Interviewer: The target is a hydrogenase maturation protease from Actinomycetes.

Target sequence: MNRHGTGRRVVIGVGNDYRRDDGFGPLVVAGLAERQASDRRLAAVDLRVSDGEPTRLIDLWTGADVAVVVDAVLDDGHHSGLRYELVLDALNELPEESAASSHGISLGSTVALARALDRLPRRLVVLAVSGSEFGFGEGLTPPVAAAVTPVIERACELVA

Starting nanobody, numbered sequentially along the chain: QVQLVESGGGMVQPGGSLRLSCAASGFNFEVFAMSWVRRAPGKGPEWVSYINTLGNTTLYADSVKGRFTISRDNAKNTLYLQMNSLKPEDTALYYCARNIGYSRDPDYWGQGTQVTVSS

Co-folded model of the target and the binder:
């Protein structure tokens, strides 16, 4: 493993990879893993998958200099495939209901818990996509699938 | 280099049990879904079982459901297949396979481990 003397950098794909659009985070992280040998921005980056449970998610980002969380959120019924980038300070301003991911756990409340435990990473960025299908089964809807490559590239930039 | 090394095969009588293991190296095992695939003598590959990245979703071919159990240990980079109530029709070369994202289409395969069920 080639370390560059920087602090730990982690990308966490949140979701279940067999629940349609909920597989977005895990799929982005798998794509990053495929690029890791050839993209120097990803050298020594920790790539993880999570079900979004608050204590497990906090465990994954504790001690990180940069943590990028990739997740799917429920769309508004009309606009799937929209991409969002939220930095740590902006997450504090989100209503808990609007920050709820497809798996029912509010990222805003997870951040609040991590803050109370003094277990926030130095930087936290959430890359989210709005999804419309979260039933059992494989495959992303076309609008969500189209976001995979752009979000992979953005994650590379954030951990560079 | 992606490497998948199967072990645990052997000869067993009908009704017996075997546990297959697959040691993964050269890639980030925990972020990929995995499958077991088998090839019986003179036949093409047959999908056996699937497990997602976290191990909380498993799928089985009808022919093995209730008898086989797939599991994974992401801390040890190891995939398992517990095979119970083995039948002569389970005789095959068993491969560990890495899946592409959300698909059951594998992109890498091991060399396989032979399971032979005979009286």

Designer: Binding has not been measured, so every structure and outcome here is a computed prediction.

Interviewer: Should Leu59Val in the nanobody be avoided?

Designer: No, it boosts predicted binding. Leu59 in CDR2 rests against the target's Tyr18 and Phe136, while the shorter valine keeps only Tyr18. Losing a hydrophobic contact doesn't explain the gain, but this mutant becomes the parent, the design that further changes build on.

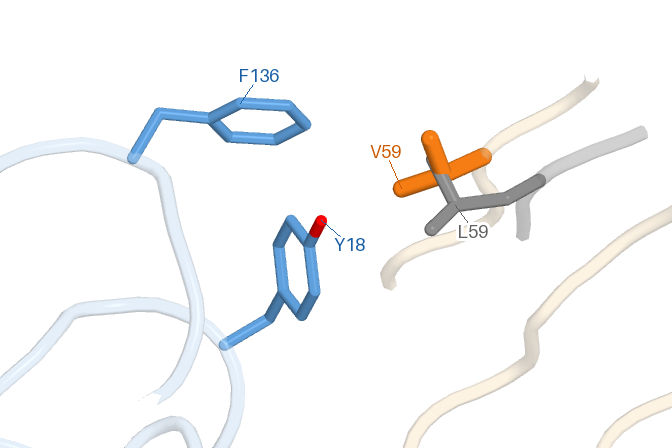
Leu59Val beside target Tyr18 and Phe136, with the old side chain gray, the new one orange and target residues blue. Only one of the repeated predictions is pictured each time, with dashes for its possible hydrogen bonds; only those that persist from model to model count as bonds in the text.

Interviewer: Is it true that Gly101Ala would leave binding unaffected?

Designer: Yes, essentially unaffected in the prediction. Gly101 in CDR3 only grazes target Leu27, and the added methyl also brushes target Ala30. The binder's Arg104 gains a backbone hydrogen bond to target Glu138, without a clear benefit. The parent keeps glycine.

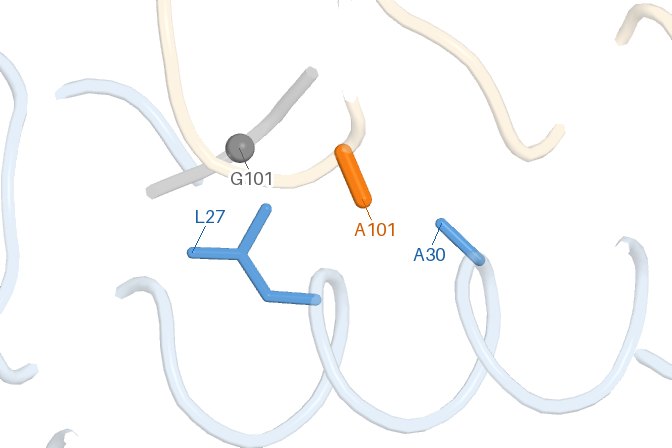
Gly101Ala with target Leu27 and Ala30.

Interviewer: Is Tyr50Phe likely to hurt the interaction?

Designer: No, the modelled interaction stays about the same. Either ring at this CDR2 position lies against target Tyr18, which suggests that the binder's hydroxyl contributes little. Tyr50 stays.

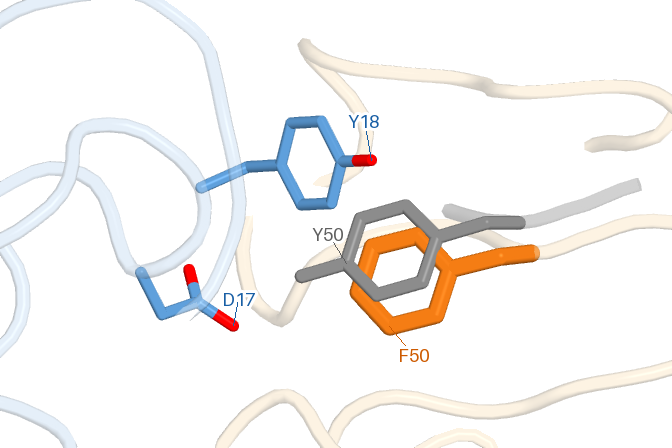
Tyr50Phe with target Asp17 and Tyr18.

Interviewer: Quick check on Gly101Lys: gain, loss, or wash?

Designer: A large predicted loss, so glycine stays. Like glycine, lysine only skims target Leu27, and it approaches target Glu34 without forming a salt bridge. Those contacts don't show the cause. Since alanine is tolerated, my inference is that a long, charged side chain is hard to accommodate beside the target's leucine.

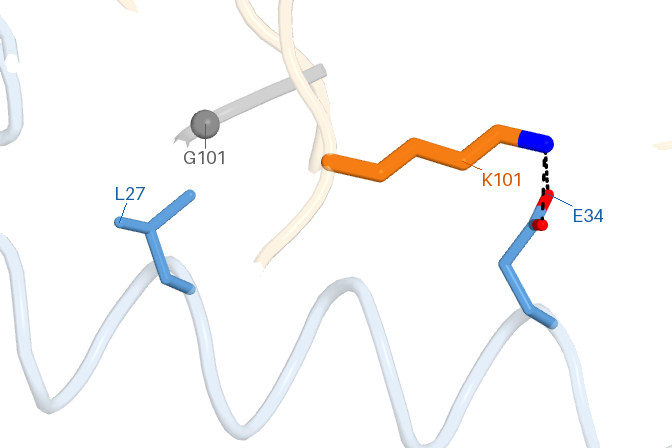
Gly101Lys with target Leu27 and Glu34.

Interviewer: Should Ile100Phe be avoided?

Designer: No, it improves computed binding. Ile100 in CDR3 has no stable contact with the target, whereas phenylalanine lies along a target helix, against Leu27, Ala30, Gly31 and Glu34. The small alanine and glycine probably leave a shallow surface that suits a flat ring. Elsewhere, binder Tyr102 picks up target Ala145, and binder Thr57 loses target Phe136. Phe100 joins Val59 in the parent.

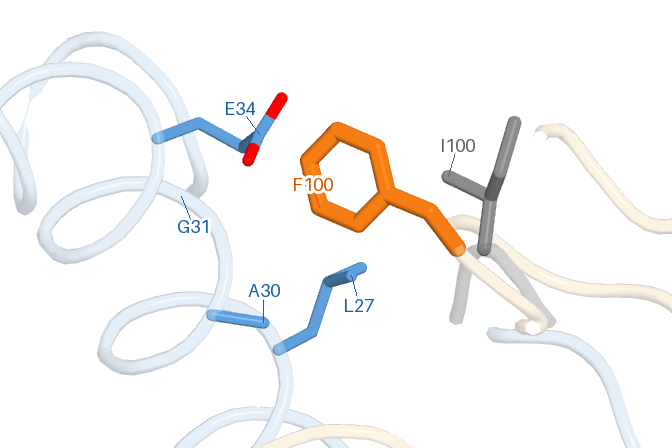
Ile100Phe with target Leu27, Ala30, Gly31 and Glu34.

Interviewer: Would Tyr102Ile leave binding unaffected?

Designer: Yes, predicted binding hardly moves. This CDR3 tyrosine touches target Leu27, Leu140 and Ala145. Isoleucine gives up Leu27, keeps the other two and adds a hydrogen bond between its backbone and that of Leu140. Binder Arg104 now meets target Leu27 and bonds to the backbone of target Gly23, so the exchanges may cancel out. The parent is unchanged.

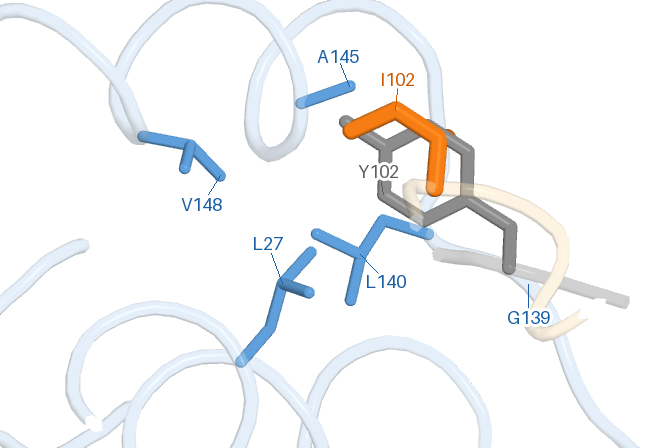
Tyr102Ile with target Leu27, Gly139, Leu140, Ala145 and Val148.

Interviewer: Could Phe32Met hurt the interaction?

Designer: Probably not; it is expected to stay about the same. Phe32 in CDR1 covers Ala30, Ala33 and Glu34 on the target helix. Methionine loses the Ala33 contact, while binder Tyr50 gains one with target Glu138. A flexible hydrophobic chain seems an adequate substitute, but the parent keeps the ring.

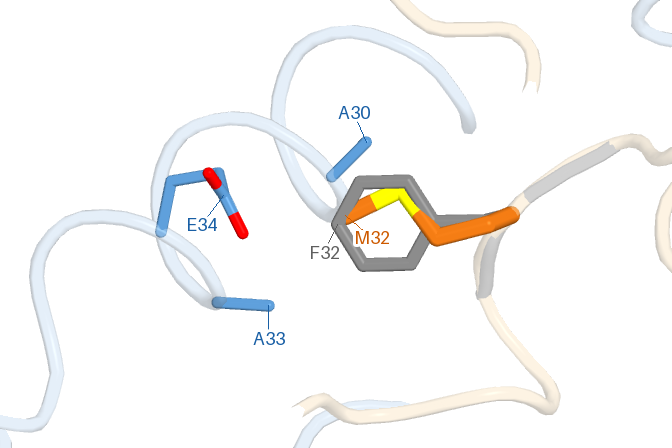
Phe32Met with target Ala30, Ala33 and Glu34.

Interviewer: Ser103Ala: gain, loss, or wash?

Designer: A predicted wash. Ser103 in CDR3 hardly reaches target Glu138. Alanine settles against that glutamate and bonds to it through its own backbone, and binder Tyr50 touches it too. The closer fit brings no clear advantage, so serine stays.

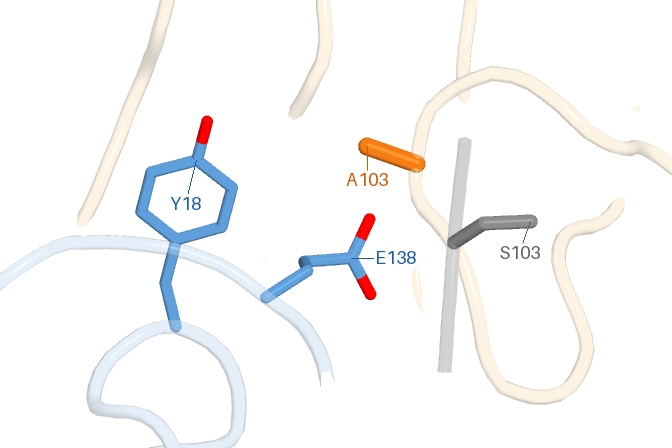
Ser103Ala with target Tyr18 and Glu138, the old binder superimposed on the new pose.

Interviewer: Should Thr53Ser be avoided?

Designer: Not necessarily; it's modelled as neutral. Thr53 in CDR2 hydrogen bonds to target Asp17 through both backbone and side chain. Serine preserves that bonding but loses the packing against Asp17, and binder Tyr50 again meets target Glu138. The methyl looks dispensable, though the parent retains threonine.

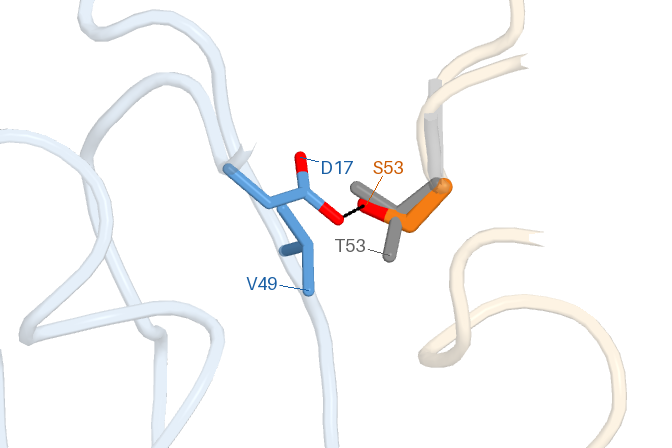
Thr53Ser with target Asp17 and Val49.

Interviewer: Is it true that Ser103Asn would leave binding as it is?

Designer: Yes, the prediction is essentially the same. The longer amide stays at the fringe of target Glu138, just as serine does. Binder Tyr50 gains contact with that glutamate, but the change isn't kept.

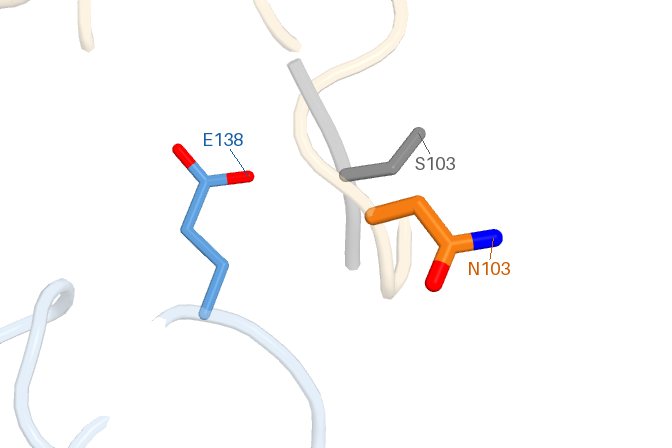
Ser103Asn with target Glu138.

Interviewer: Is Ser103Gly likely to hurt?

Designer: No, computed binding holds steady, and the parent stays. Even without a side chain, the position remains in glancing contact with target Glu138. With alanine, asparagine and glycine all matching serine, this side chain appears to do little.

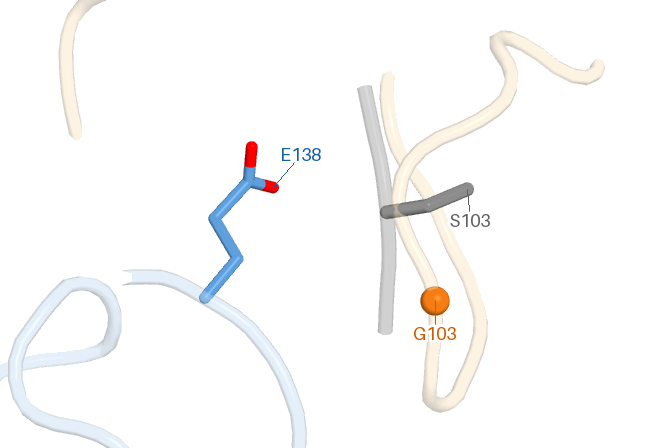
Ser103Gly with target Glu138.

Interviewer: Quick check on Ala33Pro/Asp105Gly: gain, loss, or wash?

Designer: A wash, as modelled. In CDR1, proline turns alanine's faint touch on target Asp17 into close packing. Position 105 in CDR3 has no lasting target contact with either residue. Binder Tyr50 also meets target Glu138, and binder Asn99 hydrogen bonds to it. The effects of the two changes can't be separated, and the pair isn't adopted.

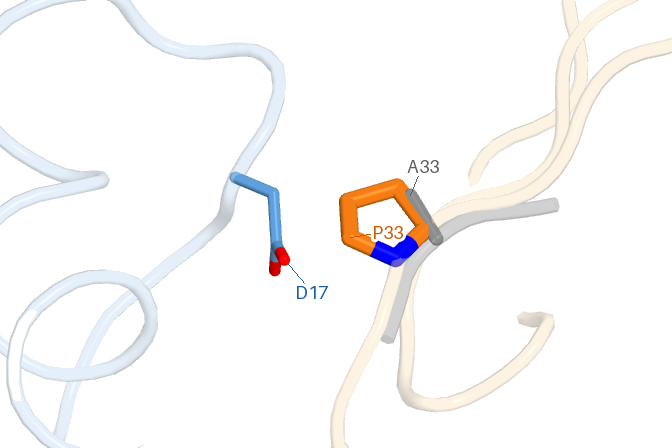
Ala33Pro with target Asp17.

Interviewer: Should Val31Trp/Asn52Tyr be avoided?

Designer: Yes, predicted binding drops sharply. In the parent, Val31 in CDR1 nestles against target Val29 and Val49, and Asn52 in CDR2 hydrogen bonds to target Asn16. The mutant can't be placed reliably on the target, so its contacts are unknown. Bulky aromatics may overfill these sites, but either change could be responsible. Both are dropped.

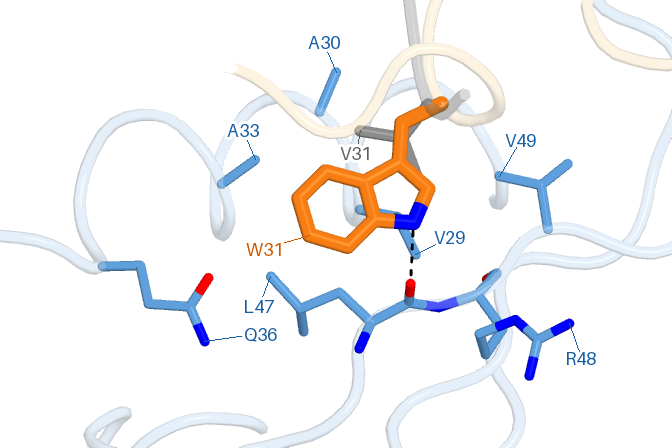
Val31Trp with target residues including Val29, Ala30, Ala33, Arg48 and Val49.

Interviewer: Would Asn56Gln leave binding unaffected?

Designer: Yes, little difference is predicted. Asn56 in CDR2 makes no consistent contact, while glutamine, one carbon longer, hydrogen bonds to target Asp51. That bond may do little more than replace bonds to water. The parent keeps asparagine.

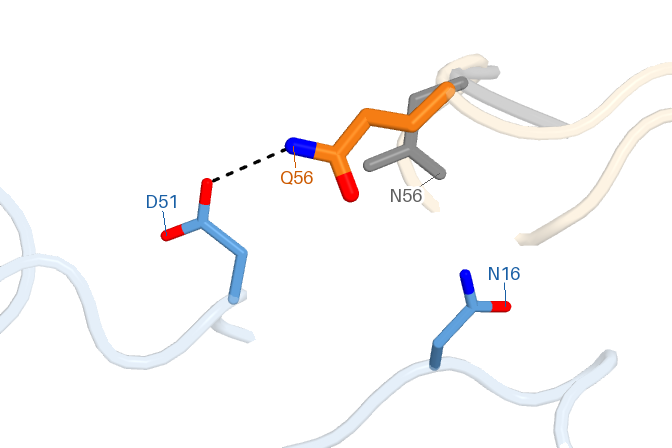
Asn56Gln with target Asn16 and Asp51.

Interviewer: Is Ala33Pro/Tyr102Ile likely to hurt the interaction?

Designer: No, it's predicted to help, and both changes enter the parent. Proline presses against target Asp17, which alanine only brushes. Isoleucine keeps tyrosine's contact with target Ala145 but loses Leu27 and Leu140. Binder Arg104 now leans on target Leu27 and forms a salt bridge with Asp17, while binder Tyr50 reaches target Glu138.

Tyr102Ile alone is neutral, as is Ala33Pro alongside Asp105Gly, so the gain seems to need the combination. Perhaps a stiffer CDR1 and a smaller residue at 102 together let the arginine settle by the target's acidic loop.

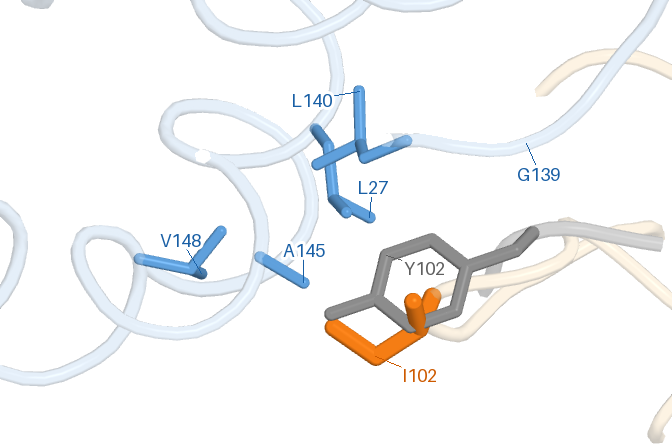
Tyr102Ile in the double mutant, with target Leu27, Gly139, Leu140, Ala145 and Val148.

Interviewer: Phe100Ile: gain, loss, or wash?

Designer: A large computed loss. Going back to isoleucine removes the ring's contacts with target Leu27, Ala30, Gly31 and Glu34. Binder Pro33, Tyr50 and Ile102 also lose their respective contacts with target Asp17, Glu138 and Ala145. New interactions, including a salt bridge from binder Glu30 to target Arg48, don't compensate. Phe100 stays, and may help seat the whole interface.

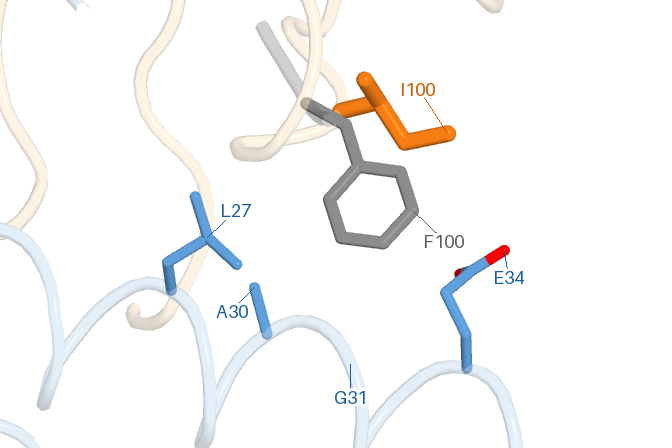
Phe100Ile with target Leu27, Ala30, Gly31 and Glu34.

Interviewer: Should Pro33Arg/Gly101Leu be avoided?

Designer: Yes, modelled binding falls steeply, and neither change is kept. The new contacts look attractive: where proline simply rests on target Asp17, arginine forms salt bridges with Asp17 and Glu138, and leucine sits more firmly than glycine on target Leu27. However, binder Arg104 loses its own bridge to Asp17, and binder Tyr50 and Ile102 lose target Glu138 and Ala145. The new arginine may compete with Arg104, or leucine may be too large for position 101, as lysine may be. The pair doesn't tell us which.

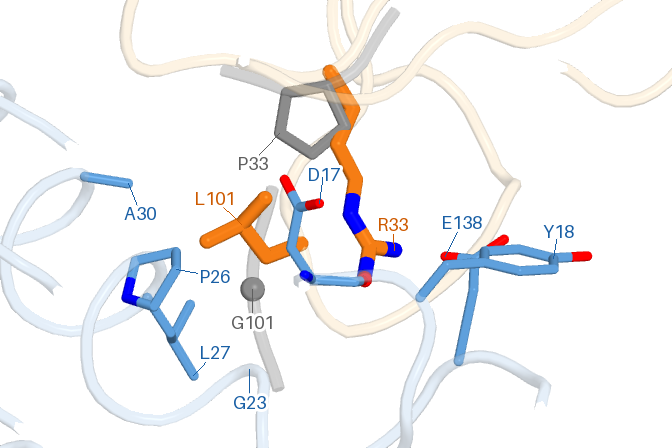
Pro33Arg/Gly101Leu with target residues including Asp17, Tyr18, Leu27 and Glu138.

Interviewer: Is it true that Arg98Lys would leave binding unaffected?

Designer: No, binding is expected to drop, so arginine stays. Both residues at this CDR3 position form a salt bridge with target Glu34. With lysine, though, binder Phe100, Pro33 and Tyr50 lose their respective contacts with target Leu27, Asp17 and Glu138, while CDR1 gains contacts with target Leu47 and Arg48. I infer that arginine's reach and broad charged tip hold the binder in a more favorable position.

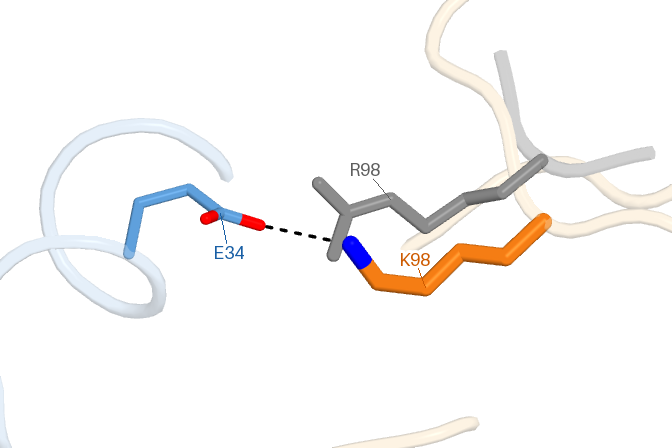
Arg98Lys with target Glu34.

Interviewer: Which design comes out best overall?

Designer: The one carrying Ala33Pro/Leu59Val/Ile100Phe/Tyr102Ile. Its predicted binding is far better than the starting nanobody's, and its interface is modelled with confidence.

Its sequence is: QVQLVESGGGMVQPGGSLRLSCAASGFNFEVFPMSWVRRAPGKGPEWVSYINTLGNTTVYADSVKGRFTISRDNAKNTLYLQMNSLKPEDTALYYCARNFGISRDPDYWGQGTQVTVSS

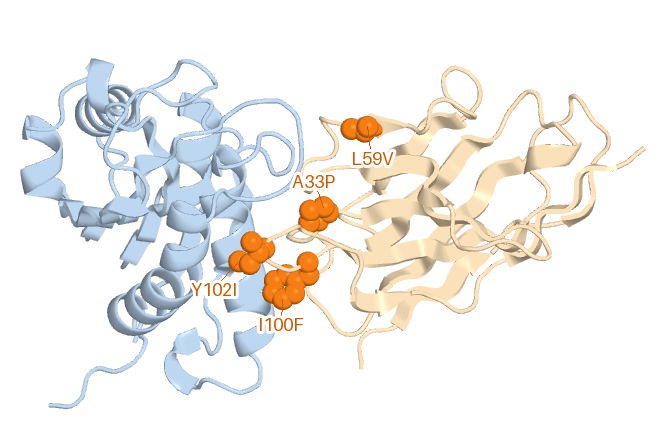
The whole final complex, with the target pale blue, the binder pale orange and side chains that differ from the start as orange spheres.

Interviewer: What does this target want from a binder?

Designer: Along the target helix from Leu27 to Glu34, the predictions favor phenylalanine over isoleucine at binder position 100, and arginine over lysine at 98 to pair with Glu34. Position 32 covers the same helix with either phenylalanine or methionine.

At the target loop of Asn16, Asp17 and Tyr18, the favored design supplies hydrogen bonds from Asn52, Thr57 and a small hydroxyl residue at 53, with an aromatic ring at 50 and valine at 59 against Tyr18. Binder Pro33 and Ile102 are favored together, with Arg104 bridging to target Asp17. Binder Val31 and Leu54 add aliphatic packing around target Val49, while positions 56 and 103 accept the modest changes tried.

The predictions favor keeping binder position 101 as small as glycine or alanine, and avoiding lysine there, along with the pairs Val31Trp/Asn52Tyr and Pro33Arg/Gly101Leu. An extra hydrogen bond or salt bridge is no assurance of better predicted binding, especially when existing contacts are lost with it.